The target was guanylate kinase, from Bilateria.

Target sequence: MVQKGPRPLVLCGPSGSGKSTLLKRLLKEFPDKFGFSVSHTTRAPRPGEKDGIHYHFTNKDDMLAAIEKGEFLETATFSGNMYGTSKKAVEHVRRTGRICVLDIEMEGVKQVKKTDLDPLLVFVMPPSIEELERRLRARNTEQEDALKKRLETAKREIEFGKF

Starting nanobody binder, numbered sequentially: QVKLQESGGGLVQPGGSLRLSCASSVPILSFNAMGWYRQAPGKQRELVAGITNIGITAYADSVKGRFTISRDDAKNTVFLQMNSLTTEDTAVYYCNAVIVLRRFKLDYWGQGTQVTVSS

Backbone model:
Amino acid sequence: MVQKGPRPLVLCGPSGSGKSTLLKRLLKEFPDKFGFSVSHTTRAPRPGEKDGIHYHFTNKDDMLAAIEKGEFLETATFSGNMYGTSKKAVEHVRRTGRICVLDIEMEGVKQVKKTDLDPLLVFVMPPSIEELERRLRARNTEQEDALKKRLETAKREIEFGKF
Amino acid sequence: QVKLQESGGGLVQPGGSLRLSCASSVPILSFNAMGWYRQAPGKQRELVAGITNIGITAYADSVKGRFTISRDDAKNTVFLQMNSLTTEDTAVYYCNAVIVLRRFKLDYWGQGTQVTVSS
């Protein structure tokens, strides 16, 4: 692996913890320092999404074949669909001298840590579980069961970030 | 603060051309993709053209061959060259920039510029 360019920045933390707010602030203060790669996914495009622009849309068989060939830095299953960060996409960003920003789940973080990219991990912690719940309830009108599942996922991510 | 400012709209006759510009207050290499959407009266906003940070383009079928999206990274500007315009192209055109991360995305929108194709 060619080790040219800045260390990737991996944002960790549950949905609602303030990752998007942090990124907005980073872009405001350092508008020329960051870059982003287009992820692969096996989910179907949503209305308004285009292949190659928003995601590289693919299928499970093709993605498994690409994993076998070593084309991904990390992959994970999320809500029944596979997602991945390709080596080429990250190298493309790094060659421009920009910090590649990744927002990936715990499984992916463990994979990227094993690479020689030397990622910088930033865990974004909500002030409390109670505040996280308040933010999630204020954002949408999801059914109580869906909200409870999101909160349980968030608790596991907070425990992961402590290590 | 990220701001997108469109310009270049106006009144044009059928068969005519316009070039839209979208200037960004931040380097456009910071976005995964930028593009143009349009909304005609009584219709939903629809994607017209998009361009990624590595230059891959996509177009709506209704504009293929007539419209060309391009970017100038040094000027932090994305352009839409619109040729062979018809009355069906009349709409407000919005610049969009997007950062897509796995578990959230950031969308930025301009205020829109009116394009009117009328004889």
């Amino acid at each position: 692996m060619v080790q040219k360019g800045p260390r990737p920045l991996v944002l960790c933390g549950p949905s609602g913890s303030g990752k998007s707010t942090l990124l907005k602030r980073l872009l405001k203060e350092f508008p020329d320092k960051f870059g982003f790669s287009v992820s692969h996914t096996t989910r179907a495009p949503r209305p308004g999404e285009k292949d190659g622009i928003h995601y590289h849309f693919t299928n499970k068989d093709d993605m498994l074949a690409a994993i076998e060939k070593g084309e991904f830095l990390e992959t994970a299953t999320f809500s029944g669909n596979m997602y991945g960060t390709s080596k080429k996409a990250v190298e493309h960003v790094r060659r421009t001298g920009r910090i590649c920003v990744l927002d990936i789940e715990m499984e992916g973080v463990k994979q990227v840590k094993k690479t020689d990219l030397d990622p910088l991990l930033v865990f974004v912690m909500p002030p409390s579980i109670e505040e996280l719940e308040r933010r999630l309830r204020a954002r949408n009108t999801e059914q109580e069961d869906a909200l409870k599942k999101r909160l349980e996922t968030a608790k596991r991510e907070i425990e992961f970030g402590k290590f | 603060q990220v701001k997108l400012q469109e310009s270049g709209g106006g009144l044009v006759q059928p068969g005519g051309s316009l070039r839209l510009s979208c200037a960004s207050s931040v380097p456009i290499l910071s976005f995964n993709a930028m593009g143009w959407y349009r909304q005609a009266p009584g219709k939903q906003r629809e994607l017209v053209a998009g361009i990624t940070n590595i230059g891959i383009t996509a177009y709506a079928d209704s504009v293929k061959g007539r419209f060309t999206i391009s970017r100038d990274d040094a000027k932090n500007t994305v352009f839409l060259q619109m040729n062979s315009l018809t009355t069906e192209d009349t709409a407000v055109y919005y610049c969009n920039a997007v950062i897509v991360l796995r578990r959230f995305k950031l969308d930025y929108w301009g205020q829109g510029t009116q394009v009117t194709v009328s004889s």

Every structure and outcome here was predicted by computer, and none was measured in an assay.

## Mutant 1

Leu29Ile was predicted to be a wash. In the binder's CDR1 loop, leucine only grazed the target's Phe34 and Arg98, and isoleucine grazed Arg98 alone. So little contact probably left little to gain or lose, and the parent sequence stood.

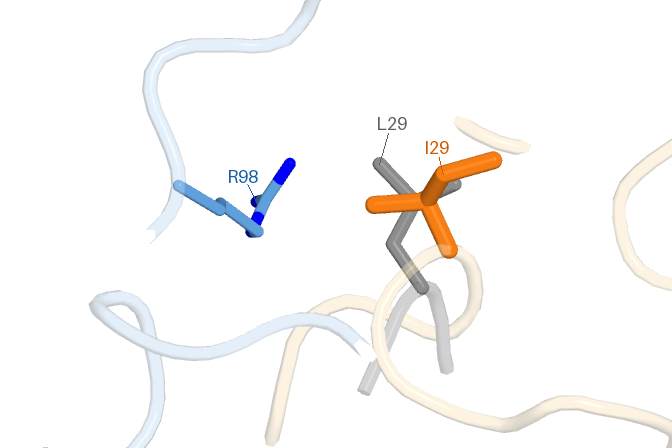
Leu29Ile beside the target's Arg98, with the old side chain gray, the new one orange and target residues blue. Only one of the repeated predictions is pictured each time, with dashes for its possible hydrogen bonds; a bond that most other predictions lack is treated as absent in the text.

## Mutant 2

Arg103Thr with Leu106Ile, both in CDR3, was predicted to bind better than the parent sequence. Arginine had formed salt bridges with the target's Asp103 and Glu157, but sat near the like charge of Lys19. Threonine gave up those bridges and hydrogen-bonded to both Lys19 and Asp103. Isoleucine kept leucine's packing on the target's Leu23 and Lys24. I suspect relief of the repulsion helped, though neither substitution was tested alone. Both were carried forward.

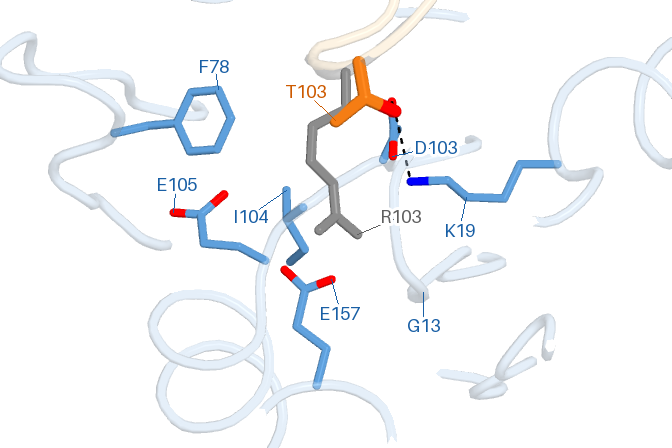
Arg103Thr among the target's Gly13, Lys19, Asp103, Ile104 and Glu157.

## Mutant 3

With Thr52Asp and Thr103Leu, the models predicted a large loss of binding. In CDR2, aspartate barely reached the target's Ile53, which threonine had packed against. Leucine, lacking a hydroxyl, lost the side-chain hydrogen bonds to the target's Lys19 and Asp103. Either a charge beside a greasy residue or those missing bonds could have been costly. Neither substitution was kept.

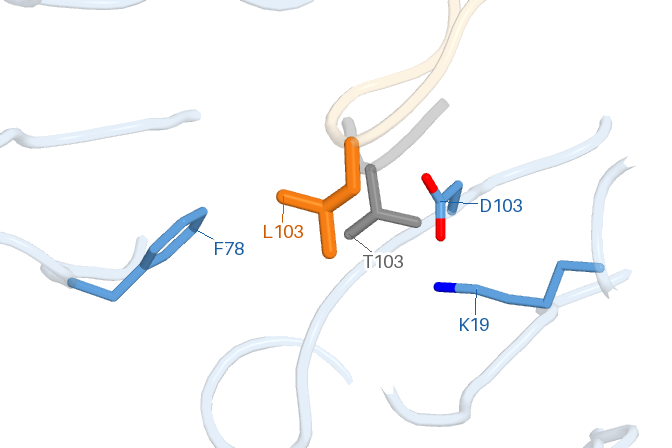
Thr103Leu near the target's Lys19, Phe78 and Asp103.

## Mutant 4

I'd call Ile106Pro a heavy loser for predicted binding. Isoleucine had rested on the target's helical Leu23 and Lys24, whereas proline reached only Lys24. Proline also restricts the backbone and lacks an amide hydrogen, so it may have strained CDR3. The parent sequence kept isoleucine.

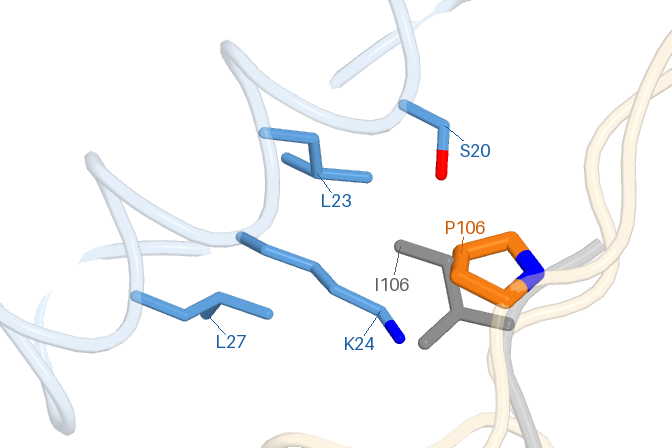
Ile106Pro against the target's Ser20, Leu23, Lys24 and Leu27.

## Mutant 5

With Asn32Thr and Ile54Glu in place, the binder was predicted to outbind the parent sequence. In CDR1, asparagine had packed on the target's Phe36 and hydrogen-bonded to the Ser37 backbone; threonine packed on Val38 instead. In CDR2, glutamate lay against the target's His92, as isoleucine had. Threonine's methyl may have suited the valine, and glutamate the polar histidine, but I couldn't separate their effects. Both were carried forward.

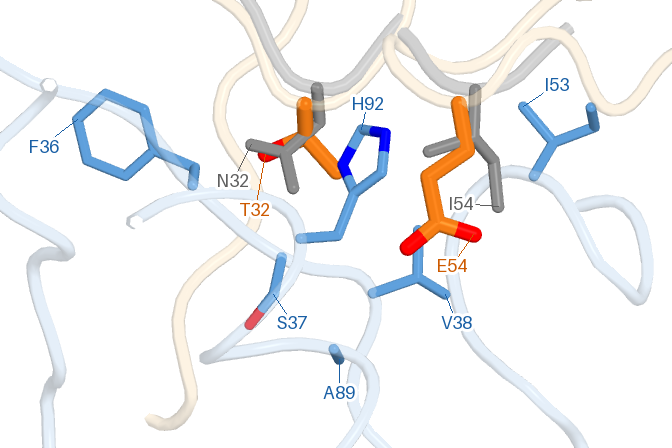
Asn32Thr and Ile54Glu with the target's Phe36, Ser37, Val38 and His92.

## Mutant 6

Arg102Leu with Phe104Tyr gave what was likely a poorer binder in the models. Arginine's salt bridges to the target's Glu74 and Glu105 gave way to leucine packing on Phe78 and Tyr83. Tyrosine gained a hydrogen bond to the target's Asp103 but lost phenylalanine's packing on Lys19, Leu23 and Asp103. The binder's Thr103 also lost its bond to the target's Lys19. Either CDR3 substitution might have been responsible, and both were dropped.

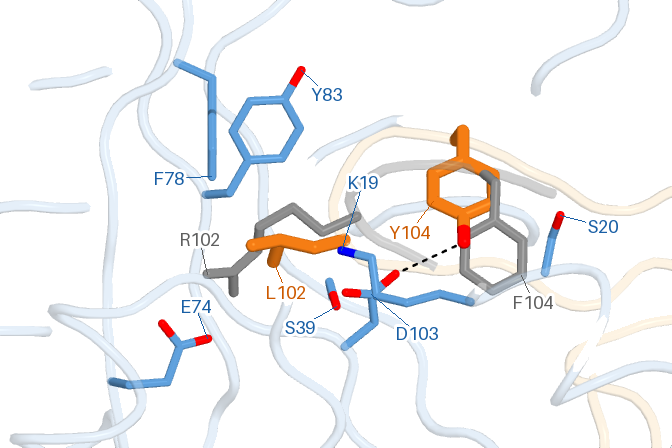
Arg102Leu and Phe104Tyr near the target's Lys19, Ser20, Glu74, Phe78, Tyr83 and Asp103.

## Mutant 7

Thr52Ser came out of the modelling as a probable improvement. Threonine had packed on the target's Val38 and Ile53; serine kept Ile53 and hydrogen-bonded to the Gly52 backbone. Nearby, the binder's Ala33 gained packing on the target's Ile53, and its Asn53 a backbone hydrogen bond to the target's His92. Losing a methyl perhaps let CDR2 settle more comfortably. Serine joined the parent sequence.

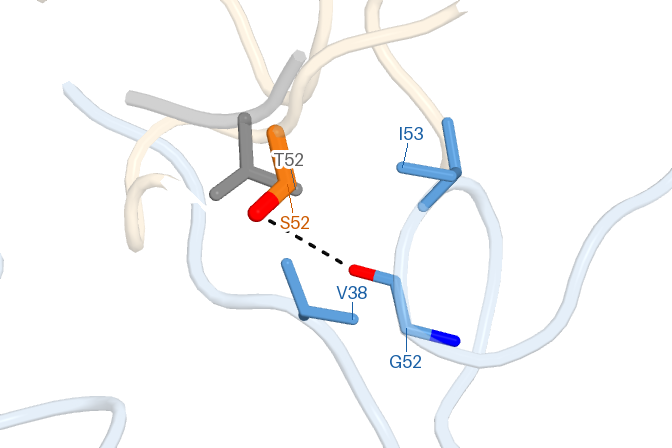
Thr52Ser beside the target's Val38, Gly52 and Ile53.

## Mutant 8

The Leu101Phe and Arg102Pro mutant was predicted to bind about as well as the parent sequence. Phenylalanine kept leucine's contacts and added the target's Leu23, Val101 and Leu102. Proline traded arginine's salt bridges for packing on the target's Phe78 and Tyr83, while the binder's Thr103 lost its bond to the target's Lys19. Extra hydrophobic contact may have offset the polar losses. Neither substitution was kept.

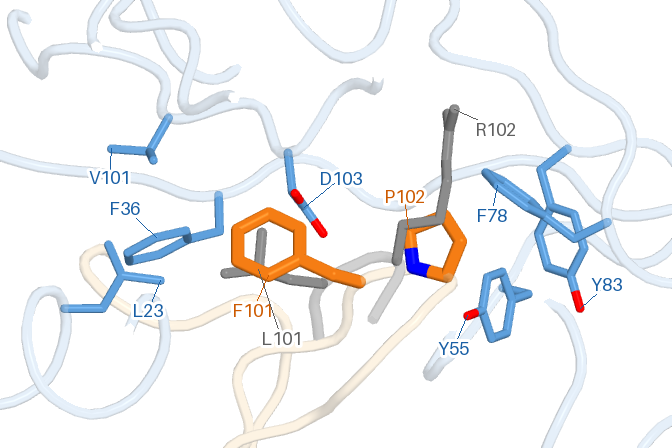
Leu101Phe and Arg102Pro among the target's Leu23, Phe36, Phe78, Tyr83, Val101 and Asp103.

## Mutant 9

Giving the binder Gly50Met and Tyr59Gln made no real change to predicted binding. In CDR2, methionine packed on the target's Ile53, which glycine had hardly reached, but the binder's Ala33 lost that same contact. Glutamine gave up tyrosine's faint touch on the target's Lys50. This looked like one contact replacing another, and the parent sequence stood.

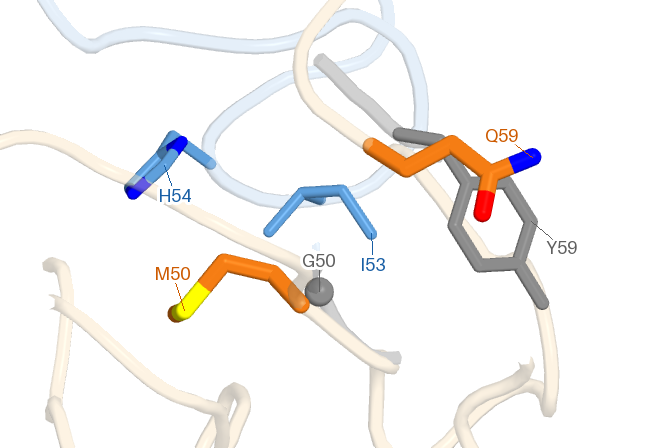
Gly50Met and Tyr59Gln with the target's Ile53 and His54.

## Mutant 10

I'd call Val26Ile with Ile56His neutral for predicted binding. Old and new side chains had the same partners: the target's Pro31 for position 26 in CDR1, and its Gly52 for position 56 in CDR2. These loop contacts seemed undemanding, and neither substitution was adopted.

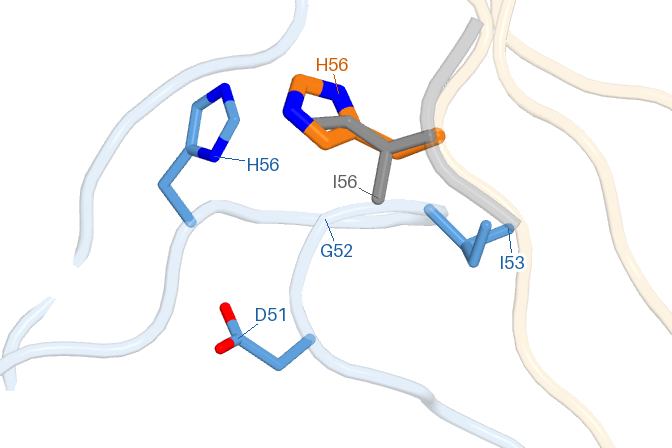
Ile56His near the target's Asp51, Gly52, Ile53 and His56.

## Mutant 11

Carrying Ala33Pro and Phe104Tyr, the binder was predicted to underperform the parent sequence. Proline packed on the target's Ile53, as alanine had. Tyrosine again hydrogen-bonded to the target's Asp103 and lost Leu23, and the binder's Thr103 again lost its bond to the target's Lys19. The repetition suggested that the added hydroxyl shifted the ring unfavorably, though proline may have contributed. Both were dropped.

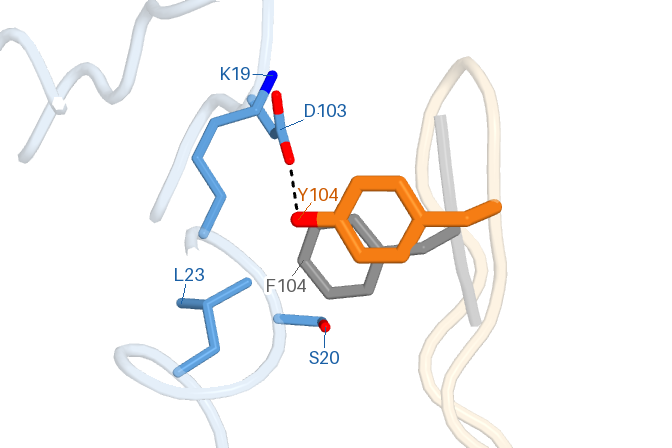
Phe104Tyr among the target's Lys19, Ser20, Leu23 and Asp103.

## Mutant 12

Arg102Leu alone was computed to be on par with the parent sequence. Leucine lost the salt bridges but packed on the target's Phe78, Tyr83, Asp103, Ile104 and Glu105, apparently a fair exchange. That pointed to Phe104Tyr as the likelier liability in mutant 6. Arginine stayed.

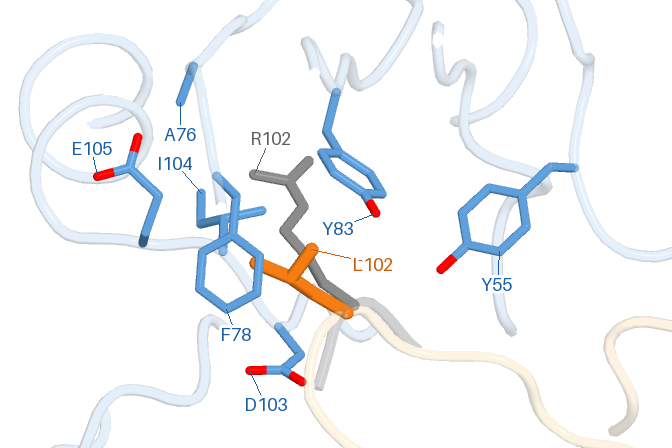
Arg102Leu near the target's Phe78, Tyr83, Asp103, Ile104 and Glu105.

## Mutant 13

Arg102Leu with Ile106Gln was, by prediction, a probable wash. Leucine again swapped salt bridges for packing around the target's Phe78 and Tyr83. Glutamine lost the target's Leu23 but packed on and hydrogen-bonded to Lys24. So the Leu23 contact seemed replaceable, hinting that proline's trouble at position 106 lay in the backbone. Neither substitution was kept.

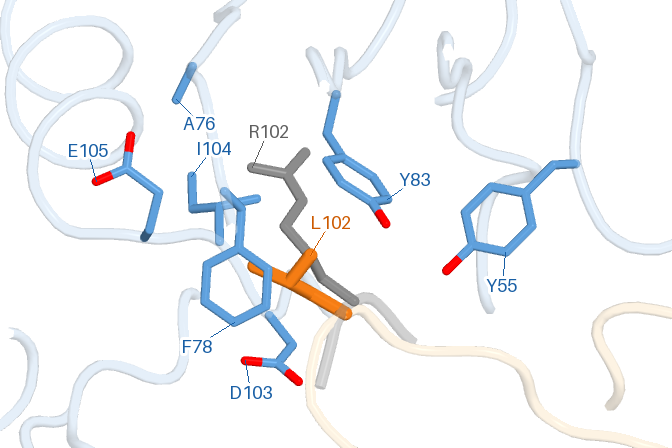
Arg102Leu with the target's Phe78, Tyr83, Asp103 and Ile104.

## Mutant 14

Against the parent sequence, Leu29Met with Ile51Tyr was judged equivalent in predicted binding. Leucine by now packed on the target's Thr96 and Arg98, and methionine moved to His92, plausibly an even trade. At position 51 in CDR2, both side chains only brushed the target's Ile53. The parent sequence stood.

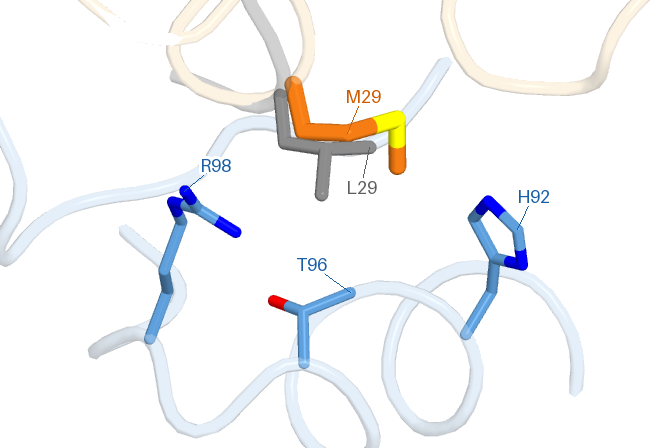
Leu29Met beside the target's His92, Thr96 and Arg98.

## Mutant 15

Were the binder to take on Ala33Trp, the models said, it would lose a great deal of binding. Tryptophan still packed on the target's Ile53, but the binder's Ser52 and Asn53 lost their hydrogen bonds to the target's Gly52 and His92, and its Leu29 left the target's Thr96. The bulky ring probably wedged CDR1 and CDR2 away from the surface. Alanine stayed.

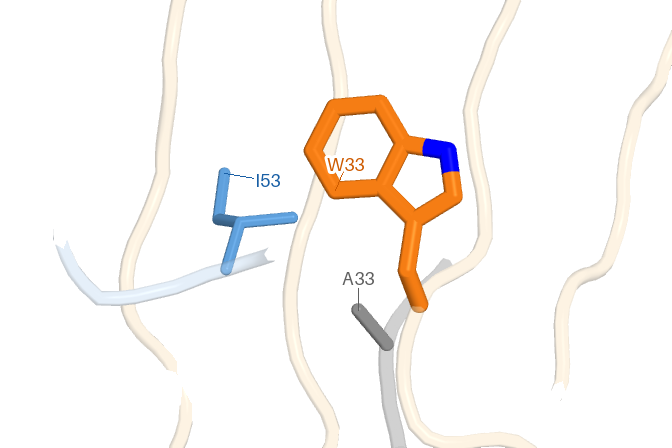
Ala33Trp against the target's Ile53.

## Mutant 16

I'd call Thr57Ile neutral for predicted binding. Both side chains at this CDR2 position scarcely reached the target's Ile53, so the extra hydrophobicity presumably had little to act on. The binder's Leu29 lost its packing on the target's Thr96 at no evident cost. Threonine stayed.

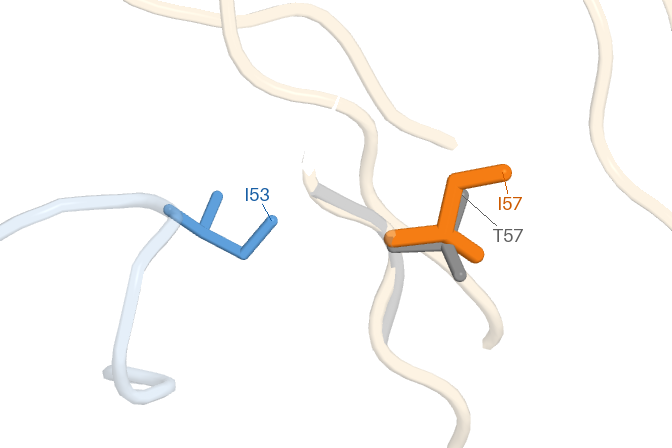
Thr57Ile near the target's Ile53.

## The final design

The best design was mutant 7, carrying Asn32Thr, Thr52Ser, Ile54Glu, Arg103Thr and Leu106Ile. It was predicted to bind far better than the start, with a confidently modelled interface.

Final sequence: QVKLQESGGGLVQPGGSLRLSCASSVPILSFTAMGWYRQAPGKQRELVAGISNEGITAYADSVKGRFTISRDDAKNTVFLQMNSLTTEDTAVYYCNAVIVLRTFKIDYWGQGTQVTVSS

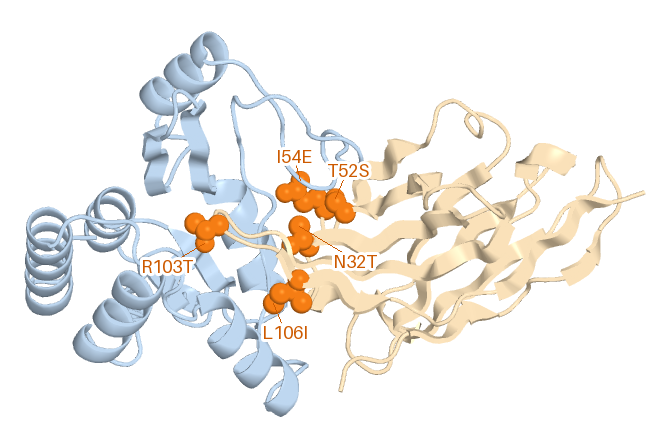
The final complex, with the target pale blue, the binder pale orange and the side chains that differ from the start as orange spheres.

So what did this target want? The predictions favored a CDR3 that mixed packing with well-placed polar groups. That meant hydrophobic residues at binder positions 99 to 101, against the target's Phe36 and Tyr55, and phenylalanine at 104, against its Lys19, Ser20 and Leu23. At binder position 103 they favored threonine, small and uncharged, bridging the target's Lys19 and Asp103. Position 102 accepted either arginine for salt bridges or leucine for packing, and 106 either isoleucine or glutamine beside the target's Lys24.

Around the target's Gly52 and Ile53, the predictions favored small binder residues: alanine at 33 and a hydrogen-bonding serine at 52. The binder's Thr32 and Glu54 were favored as a pair, while the changes tried at 26, 29, 50, 51, 56, 57 and 59 made little difference.

The clearest things to avoid were tryptophan at binder position 33 and proline at 106. Tyrosine at 104, and aspartate at 52 with leucine at 103, were also disfavored, though these were only ever seen in combinations.